Our target is a DUF2384 domain-containing protein from Gammaproteobacteria, possibly just one domain of it.

Target sequence: MTESRKYAPECPPNNIWTELKLPSEDAKVRAMVRTGFSVDLLTNIANIIGFRLALVARSIGIPSKTLARRRKHGLFNSEESGRIFCLIQVTDRVTSLFEGDRKSAGQWMQTSIPALGQKKPIEMLETTADTLAVLNLITRLEFGVHS

Starting nanobody, numbered sequentially along the chain: EVQLQASGGGLVQAGGSLRLSCAASGRTSSIRAMAWFRQAPGKEREFVTAILFIAGYTSYTDSVKGRFTISRDNAKNTVYLEMNSLKPEDTAVYYCATGVSDRIRGIRSEGFYNYWGQGTQVTVSS

Backbone model:
Amino acid sequence: MTESRKYAPECPPNNIWTELKLPSEDAKVRAMVRTGFSVDLLTNIANIIGFRLALVARSIGIPSKTLARRRKHGLFNSEESGRIFCLIQVTDRVTSLFEGDRKSAGQWMQTSIPALGQKKPIEMLETTADTLAVLNLITRLEFGVHS
Amino acid sequence: EVQLQASGGGLVQAGGSLRLSCAASGRTSSIRAMAWFRQAPGKEREFVTAILFIAGYTSYTDSVKGRFTISRDNAKNTVYLEMNSLKPEDTAVYYCATGVSDRIRGIRSEGFYNYWGQGTQVTVSS
């Protein structure tokens, strides 16, 4: 009887935190932010939403020279990692909004949005105020709240 | 309480183009989304496309992607359907509809929409 395969189920990537190998516990993730995230993590986030790494890094205010140094010499600093954490939150929320359809989520992130003053969500990830506007819009689209 | 007037249908040869309009009147301030559905002879009514106003989100059924474009004139409470590269299979009565929800989920379902136009005939000859 060959039953070994039932211990390795094919799970769809419905939970990006698990796919990114991040703990669900908030305190543990905050500790990882203080230590610093890897470039590999940012690469994985970019792949989830279908963007090139360089575009994603620029969208959260990480210049190309800084990205090159992090590729060579280890981890993002805590400030950079804080912006990556916010990006993970946006990525989680937009993929959930589109029920796991990552192509649609990525396309929406590049779409000029009337409620955002015709800006693209990918262009609104550098500051906390803009990122909150994107997250608030996603909540509105998720639950259908009337204005 | 919302009235929808669909127009712009007609007869066109395969490969041709048409532009449909759907103008909303009445209590239009509650409208959050508009859609086009179509019904071919002997078939069930099917989703064609929708636009969700605040999100810049548009959705298309697969058979019309790249050929049809939905757009909105916010000032006139009007949506348009630009139909290019028309095929005989596009022959149908096209209905516009409105919904009151900002929710993306369900936008392809007839149940999302609470007011419907009378439809406009599109006929594509080979």
């Amino acid at each position: 009887m060959t039953e070994s395969r039932k211990y390795a189920p094919e799970c769809p990537p419905n939970n990006i935190w698990t796919e990114l190998k991040l703990p669900s516990e908030d305190a543990k993730v905050r500790a990882m932010v203080r230590t610093g995230f890897s470039v590999d993590l940012l690469t994985n986030i970019a792949n989830i939403i279908g963007f090139r790494l360089a575009l994603v890094a620029r969208s959260i205010g990480i210049p190309s020279k800084t990205l090159a140094r992090r590729r060579k010499h280890g981890l993002f600093n805590s400030e950079e990692s804080g912006r990556i954490f916010c990006l993970i939150q946006v990525t989680d929320r937009v993929t959930s909004l589109f029920e796991g359809d990552r192509k649609s989520a990525g396309q929406w992130m590049q779409t000029s949005i009337p409620a955002l003053g015709q800006k693209k969500p990918i262009e609104m990830l550098e500051t906390t105020a803009d990122t909150l506007a994107v997250l608030n819009l996603i909540t509105r689209l998720e639950f259908g709240v009337h204005s | 309480e919302v009235q929808l007037q669909a127009s712009g249908g007609g007869l066109v040869q395969a490969g041709g183009s048409l532009r449909l309009s759907c103008a909303a009147s009445g209590r239009t301030s509650s409208i959050r989304a508009m859609a086009w559905f179509r019904q071919a002879p002997g078939k069930e009514r099917e989703f064609v496309t929708a636009i969700l106003f605040i999100a810049g989100y548009t959705s298309y059924t697969d058979s019309v992607k790249g050929r049809f474009t939905i757009s909105r004139d916010n000032a006139k409470n009007t949506v348009y359907l630009e139909m290019n590269s028309l095929k005989p299979e596009d022959t149908a009565v096209y209905y516009c509809a409105t919904g009151v929800s900002d929710r993306i989920r369900g936008i392809r379902s007839e149940g999302f929409y609470n007011y419907w136009g009378q439809g406009t005939q599109v006929t594509v000859s080979s």

The site combines helices and loops. It offers hydrophobic side chains at Leu97, Phe98, Trp108, Leu137 and Leu141, a loop from Thr111 to Ala115, and charges including Asp101 and Arg140. The nanobody meets it mainly through CDR2 and CDR3. Every structure and binding effect here comes from computation, and none has been measured. Replacements are always in the binder, and each mutant is built on and compared with the best design so far, the incumbent.

We begin with Gly56 to Ala in CDR2 and Val100 to Leu in CDR3. Gly56 grazes the target's Thr111 to Pro114, while Val100 rests on its His146. The pair is predicted to be beneficial and becomes the incumbent. Ala56 now also brushes Trp108, and Leu100 has no lasting contact. Nearby, the binder's Ala55 gains Leu137, its Tyr57 hydrogen-bonds to the Leu97 backbone, and its Ile54 trades Arg140 and Leu141 for packing on Ala115. Its Arg32 no longer sits near the like-charged Arg140. Better seating may explain the gain, but neither replacement can be credited alone.

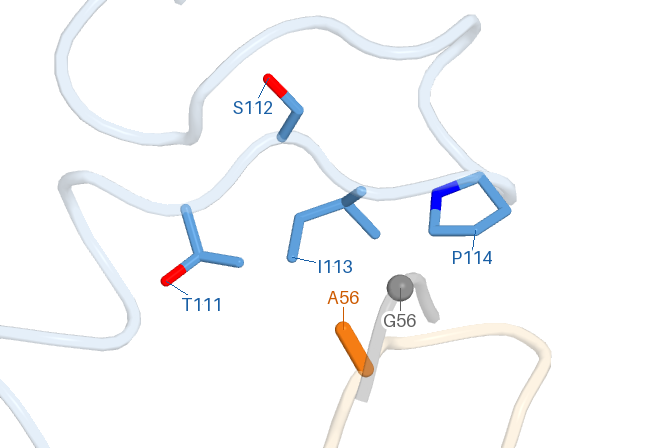
Gly56 to Ala beside Thr111 to Pro114, with the old side chain gray, the new one orange and target residues blue. These views use one predicted model apiece and draw its polar contacts as dashes; the text follows the consensus of the predictions, so the two can differ.

Next is Ile54 to Asp in CDR2, where isoleucine packs on the target's Ala115 and shares a backbone-to-backbone hydrogen bond with it. This mutant is superior by the score and takes over as incumbent. Aspartate makes the same contacts, so they leave the improvement unexplained.

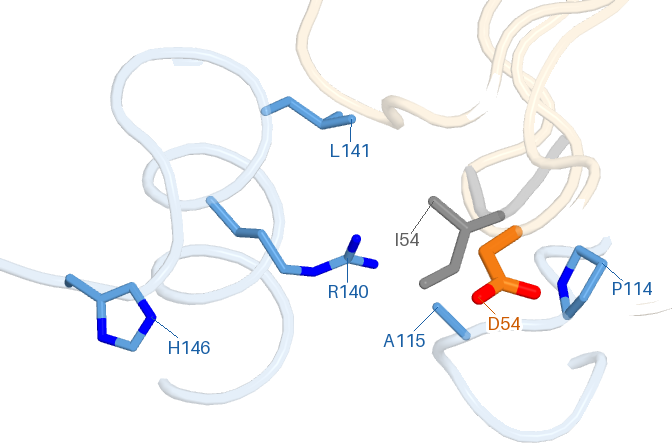
Ile54 to Asp near Ala115, Arg140 and Leu141.

Now we reverse that charge with Asp54 to Arg, again against Ala115. The replacement is predicted to be neutral, and Asp54 stays. Arginine keeps both the bond and the packing, which suggests that negative charge is not what matters here.

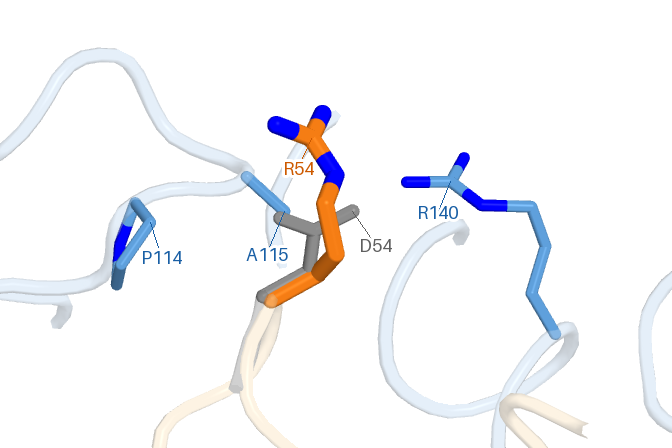
Asp54 to Arg near Pro114, Ala115 and Arg140.

Consider Tyr57 to Glu in CDR2 with Ile104 to Leu in CDR3. Besides its hydrogen bond, Tyr57 lies on the target's Leu97 and Phe98. Ile104 touches Leu97, Leu141 and Glu142, and bonds backbone to backbone with Leu141. The combination is predicted to be strongly deleterious, and the binder can no longer be placed reliably. Putting a carboxylate on a hydrophobic patch is a plausible cause, though both replacements may contribute.

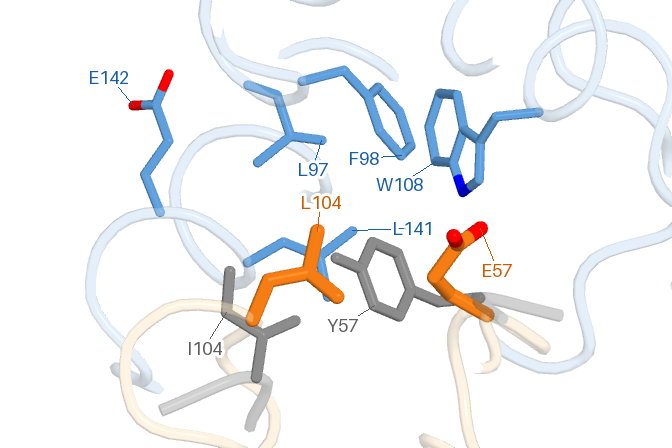
Tyr57 to Glu and Ile104 to Leu near Leu97, Phe98 and Leu141.

Another mutant couples Asp54 to Val, at the Ala115 contact, with Ile104 to His, against Leu97, Leu141 and Glu142. By the score it is far inferior. Again no trustworthy binding arrangement emerges. A polar ring may sit poorly between two leucines, but we cannot separate its effect from the valine's.

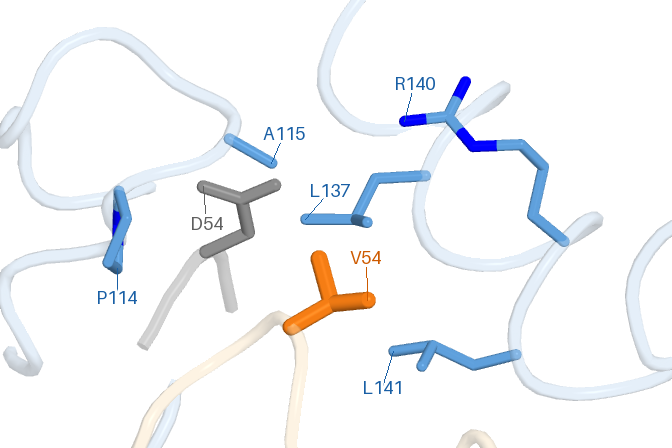
Asp54 to Val near Ala115, Leu137, Arg140 and Leu141.

Take Tyr57 to His, changing only the ring that covers Leu97 and Phe98. The predicted effect is strongly deleterious. Histidine retains Phe98 but loses Leu97 altogether. Despite new CDR3 contacts, Ala55 leaves Leu137, and a salt bridge from the binder's framework Lys65 to the target's Asp101 disappears. The smaller, more polar ring probably covers this patch too poorly.

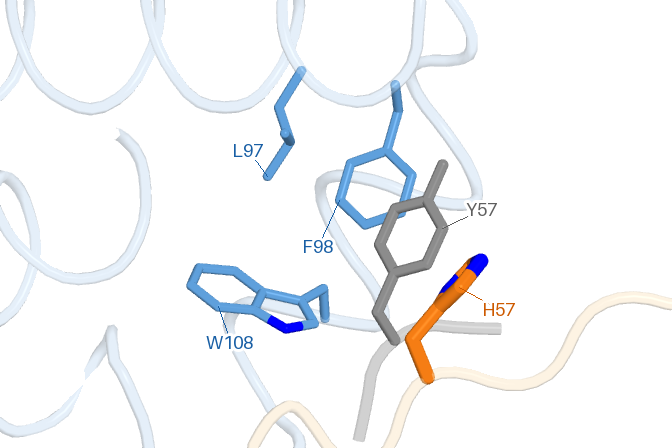
Tyr57 to His near Leu97, Phe98 and Trp108.

Then comes Tyr57 to Met, on the same patch, with Asp102 to Glu in CDR3, where aspartate forms a salt bridge with the target's Arg140. This pair is far inferior by the score. Glutamate preserves the bridge, and methionine touches Leu97, Phe98 and Trp108 without the hydrogen bond. However, Ile104 loses its packing on both leucines, and Ala55 loses Leu137. Either the flexible methionine or the longer acid could be unsettling its neighbours.

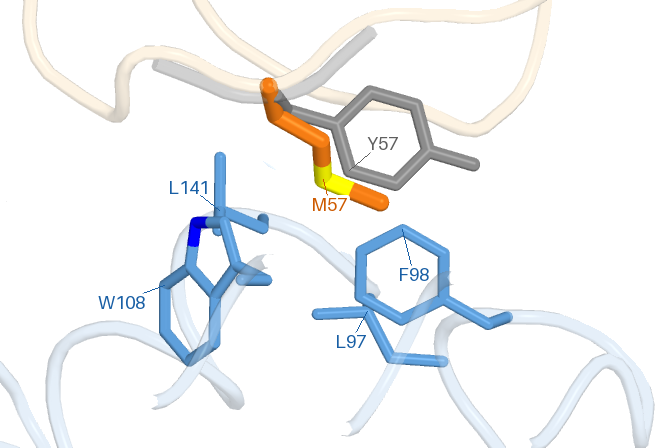
Tyr57 to Met near Leu97, Phe98, Trp108 and Leu141.

We turn to Asp54 to Ala with Ser109 to Arg. Asp54 lies against Ala115, whereas Ser109, in CDR3, has no persistent target contact. Together they are predicted to be strongly deleterious. Alanine keeps the backbone bond but not the packing, and Arg109 finds no steady partner. So small a contact change hardly accounts for the loss.

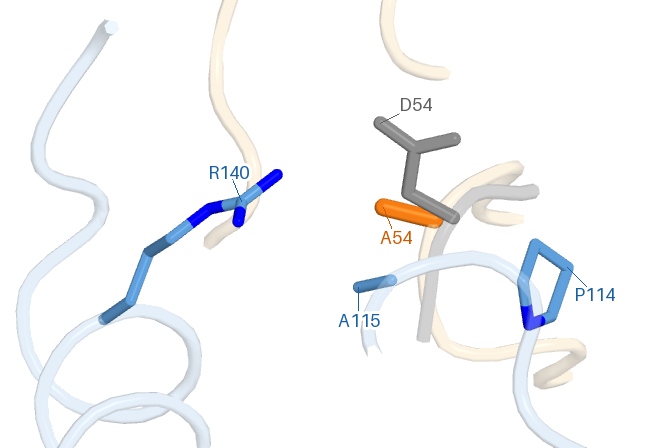
Asp54 to Ala near Pro114, Ala115 and Arg140.

In CDR2, we combine Ala55 to Phe with Ala56 to Gly. Ala55 hydrogen-bonds through its backbone to the target's Trp108 and nestles against Leu137 and Leu141, while Ala56 skims Trp108 and the adjoining loop. The mutant is much inferior by the score. Phenylalanine keeps those contacts and adds Ala115 and Arg140, but Gly56 touches less and Tyr57 loses its hydrogen bond. Crowding at 55 or extra flexibility at 56 could be responsible.

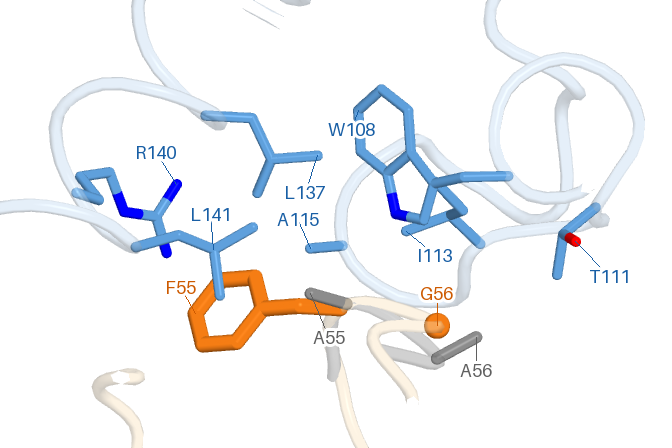
Ala55 to Phe and Ala56 to Gly near Trp108, Leu137, Arg140 and Leu141.

Tyr57 to Phe removes just the hydroxyl from the residue that bonds to Leu97 and packs on Leu97 and Phe98. This is predicted to be neutral, so tyrosine remains. The hydrogen bond goes, while both packing contacts survive. Set beside histidine, this suggests that the hydrophobic six-membered ring does the important work.

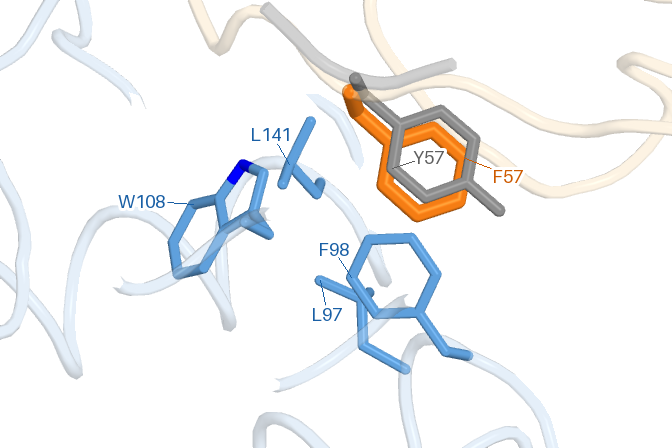
Tyr57 to Phe near Leu97, Phe98 and Trp108.

With Ala56 to Trp, we enlarge a residue that only lightly touches the target's Trp108 and Thr111 to Pro114. The replacement is predicted to be deleterious. Tryptophan packs on Thr111 alone, perhaps because it is too bulky to lie along the loop.

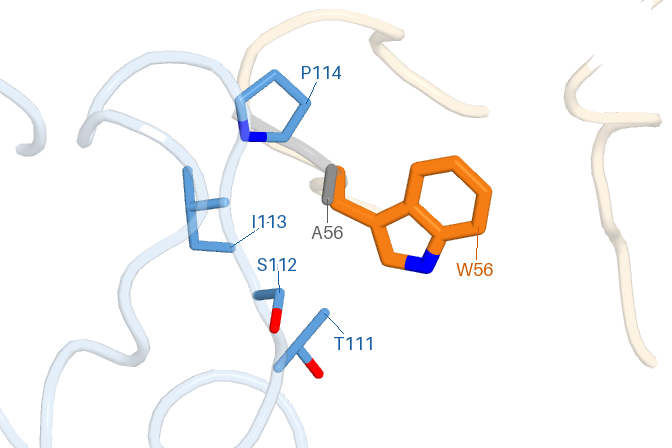
Ala56 to Trp beside Thr111 to Pro114.

Now Ile104 to Leu appears on its own, at the contact with Leu97, Leu141 and Glu142. It is inferior by the score. Leucine keeps Leu97 and the backbone bond, but exchanges packing on Leu141 and Glu142 for Phe98. Although neighbouring CDR3 arginines gain contacts, Tyr57 loses Leu97 and Ala55 loses Leu137. Isoleucine's branching seems to fit better. The loss is milder than with Glu57 included, which implicates that glutamate too.

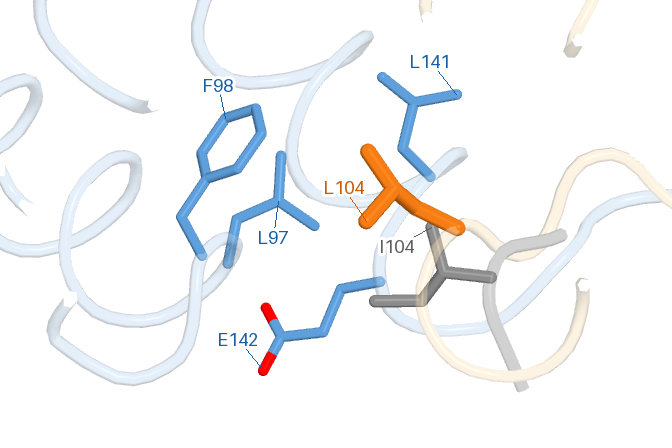
Ile104 to Leu near Leu97, Phe98, Leu141 and Glu142.

Thr58 to Val alters a CDR2 residue that just grazes the target's Phe98. The prediction is neutral, and threonine stays. Valine touches Phe98 equally lightly, as we might expect of a similar shape at the edge of the interface.

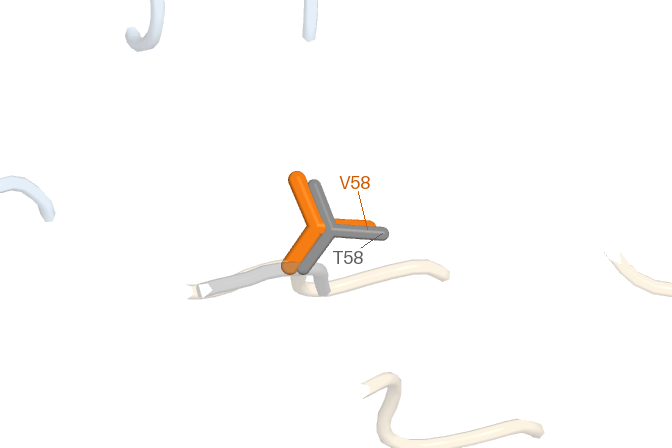
Thr58 to Val, with no target residue close enough to draw.

We revisit Asp54 to Ala, beside Ala115, this time with Ser109 to Pro, where serine makes no stable target contact. The pair is predicted to be strongly deleterious. Ala54 again keeps only its backbone bond, and Pro109 stays out of contact. CDR3 gains contacts elsewhere, but Tyr57 loses Leu97 and Ala55 loses Leu137. Both Ala54 mutants also remove Ser109, so the cause could be the alanine, a disturbed CDR3 shape, or both.

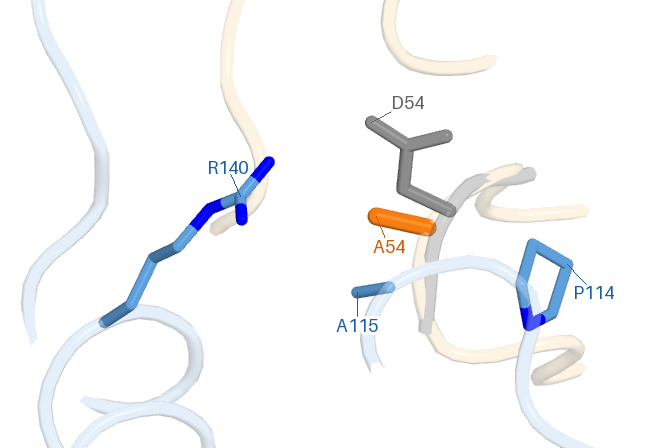
Asp54 to Ala near Pro114, Ala115 and Arg140.

Asp54 to Trp brings a large ring to that same Ala115 contact. By the score it is level with the incumbent, which we keep. The backbone bond persists without the packing, so lost packing on Ala115 is unlikely by itself to explain the alanine mutants.

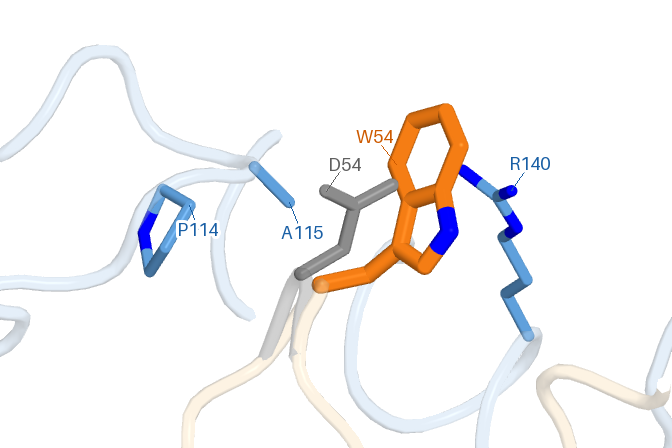
Asp54 to Trp near Pro114, Ala115 and Arg140.

In CDR2 again, Phe53 to Tyr accompanies Ala55 to Gly. Phe53 brushes the target's Pro114, and Ala55 engages Trp108, Leu137 and Leu141. This mutant is far inferior by the score. The binder shifts, leaving Tyr53 without a steady contact and Gly55 grazing Ile113 and Pro114. Ala56 takes over the Trp108 bond and Leu141 packing, while Tyr57 loses Leu97 and the Lys65 salt bridge breaks. The methyl at 55 may hold the loop in register, although Tyr53 could also contribute.

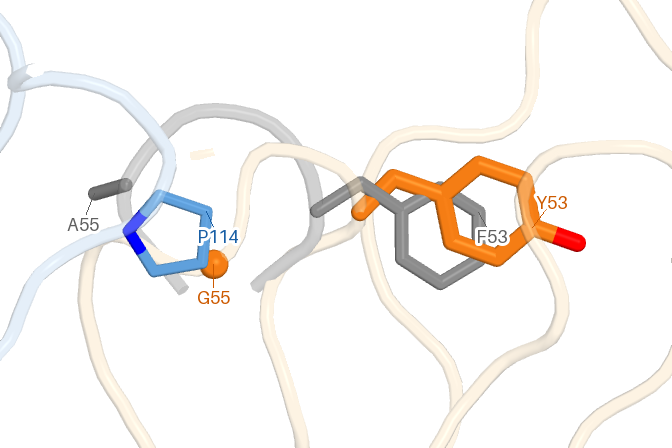
Ala55 to Gly and Phe53 to Tyr near Pro114, with the old binder laid onto the new pose.

The best design overall therefore carries Ile54 to Asp, Gly56 to Ala and Val100 to Leu. It is far superior to the start by the score, and its predicted interface is moderately confident.

Its sequence: EVQLQASGGGLVQAGGSLRLSCAASGRTSSIRAMAWFRQAPGKEREFVTAILFDAAYTSYTDSVKGRFTISRDNAKNTVYLEMNSLKPEDTAVYYCATGLSDRIRGIRSEGFYNYWGQGTQVTVSS

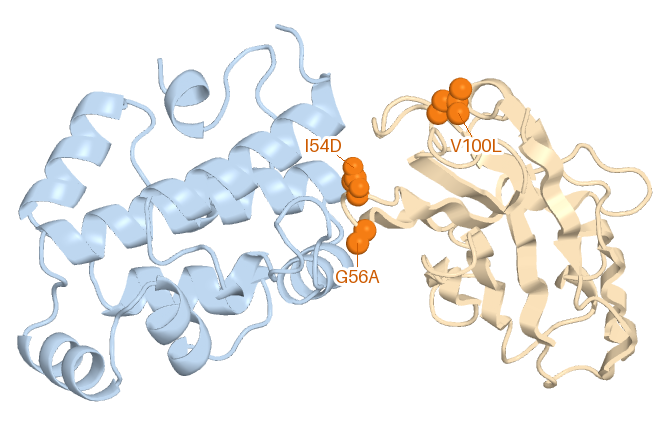
The whole final complex, with the target pale blue, the binder pale orange and side chains that differ from the start as orange spheres.

So what does this target want? The predictions favor a hydrophobic aromatic ring, Tyr or Phe, at binder position 57 over the target's Leu97 and Phe98, and isoleucine at 104 against Leu97 and Leu141. They favor alanine at 55, by Trp108, Leu137 and Leu141, and at 56, though only tryptophan at 56 is tested in isolation. Position 54 bonds to Ala115 through its backbone and accepts Asp, Arg or Trp about equally, with Asp preferred to Ile. Salt bridges from the binder's Asp102 to Arg140 and Lys65 to Asp101 complete the modelled interface, though their separate worth is untested. The predictions argue against His or Glu at 57, Leu at 104 and bulk at 56, and, on evidence from paired replacements only, against resizing Ala55 or combining Ala54 with a change at Ser109.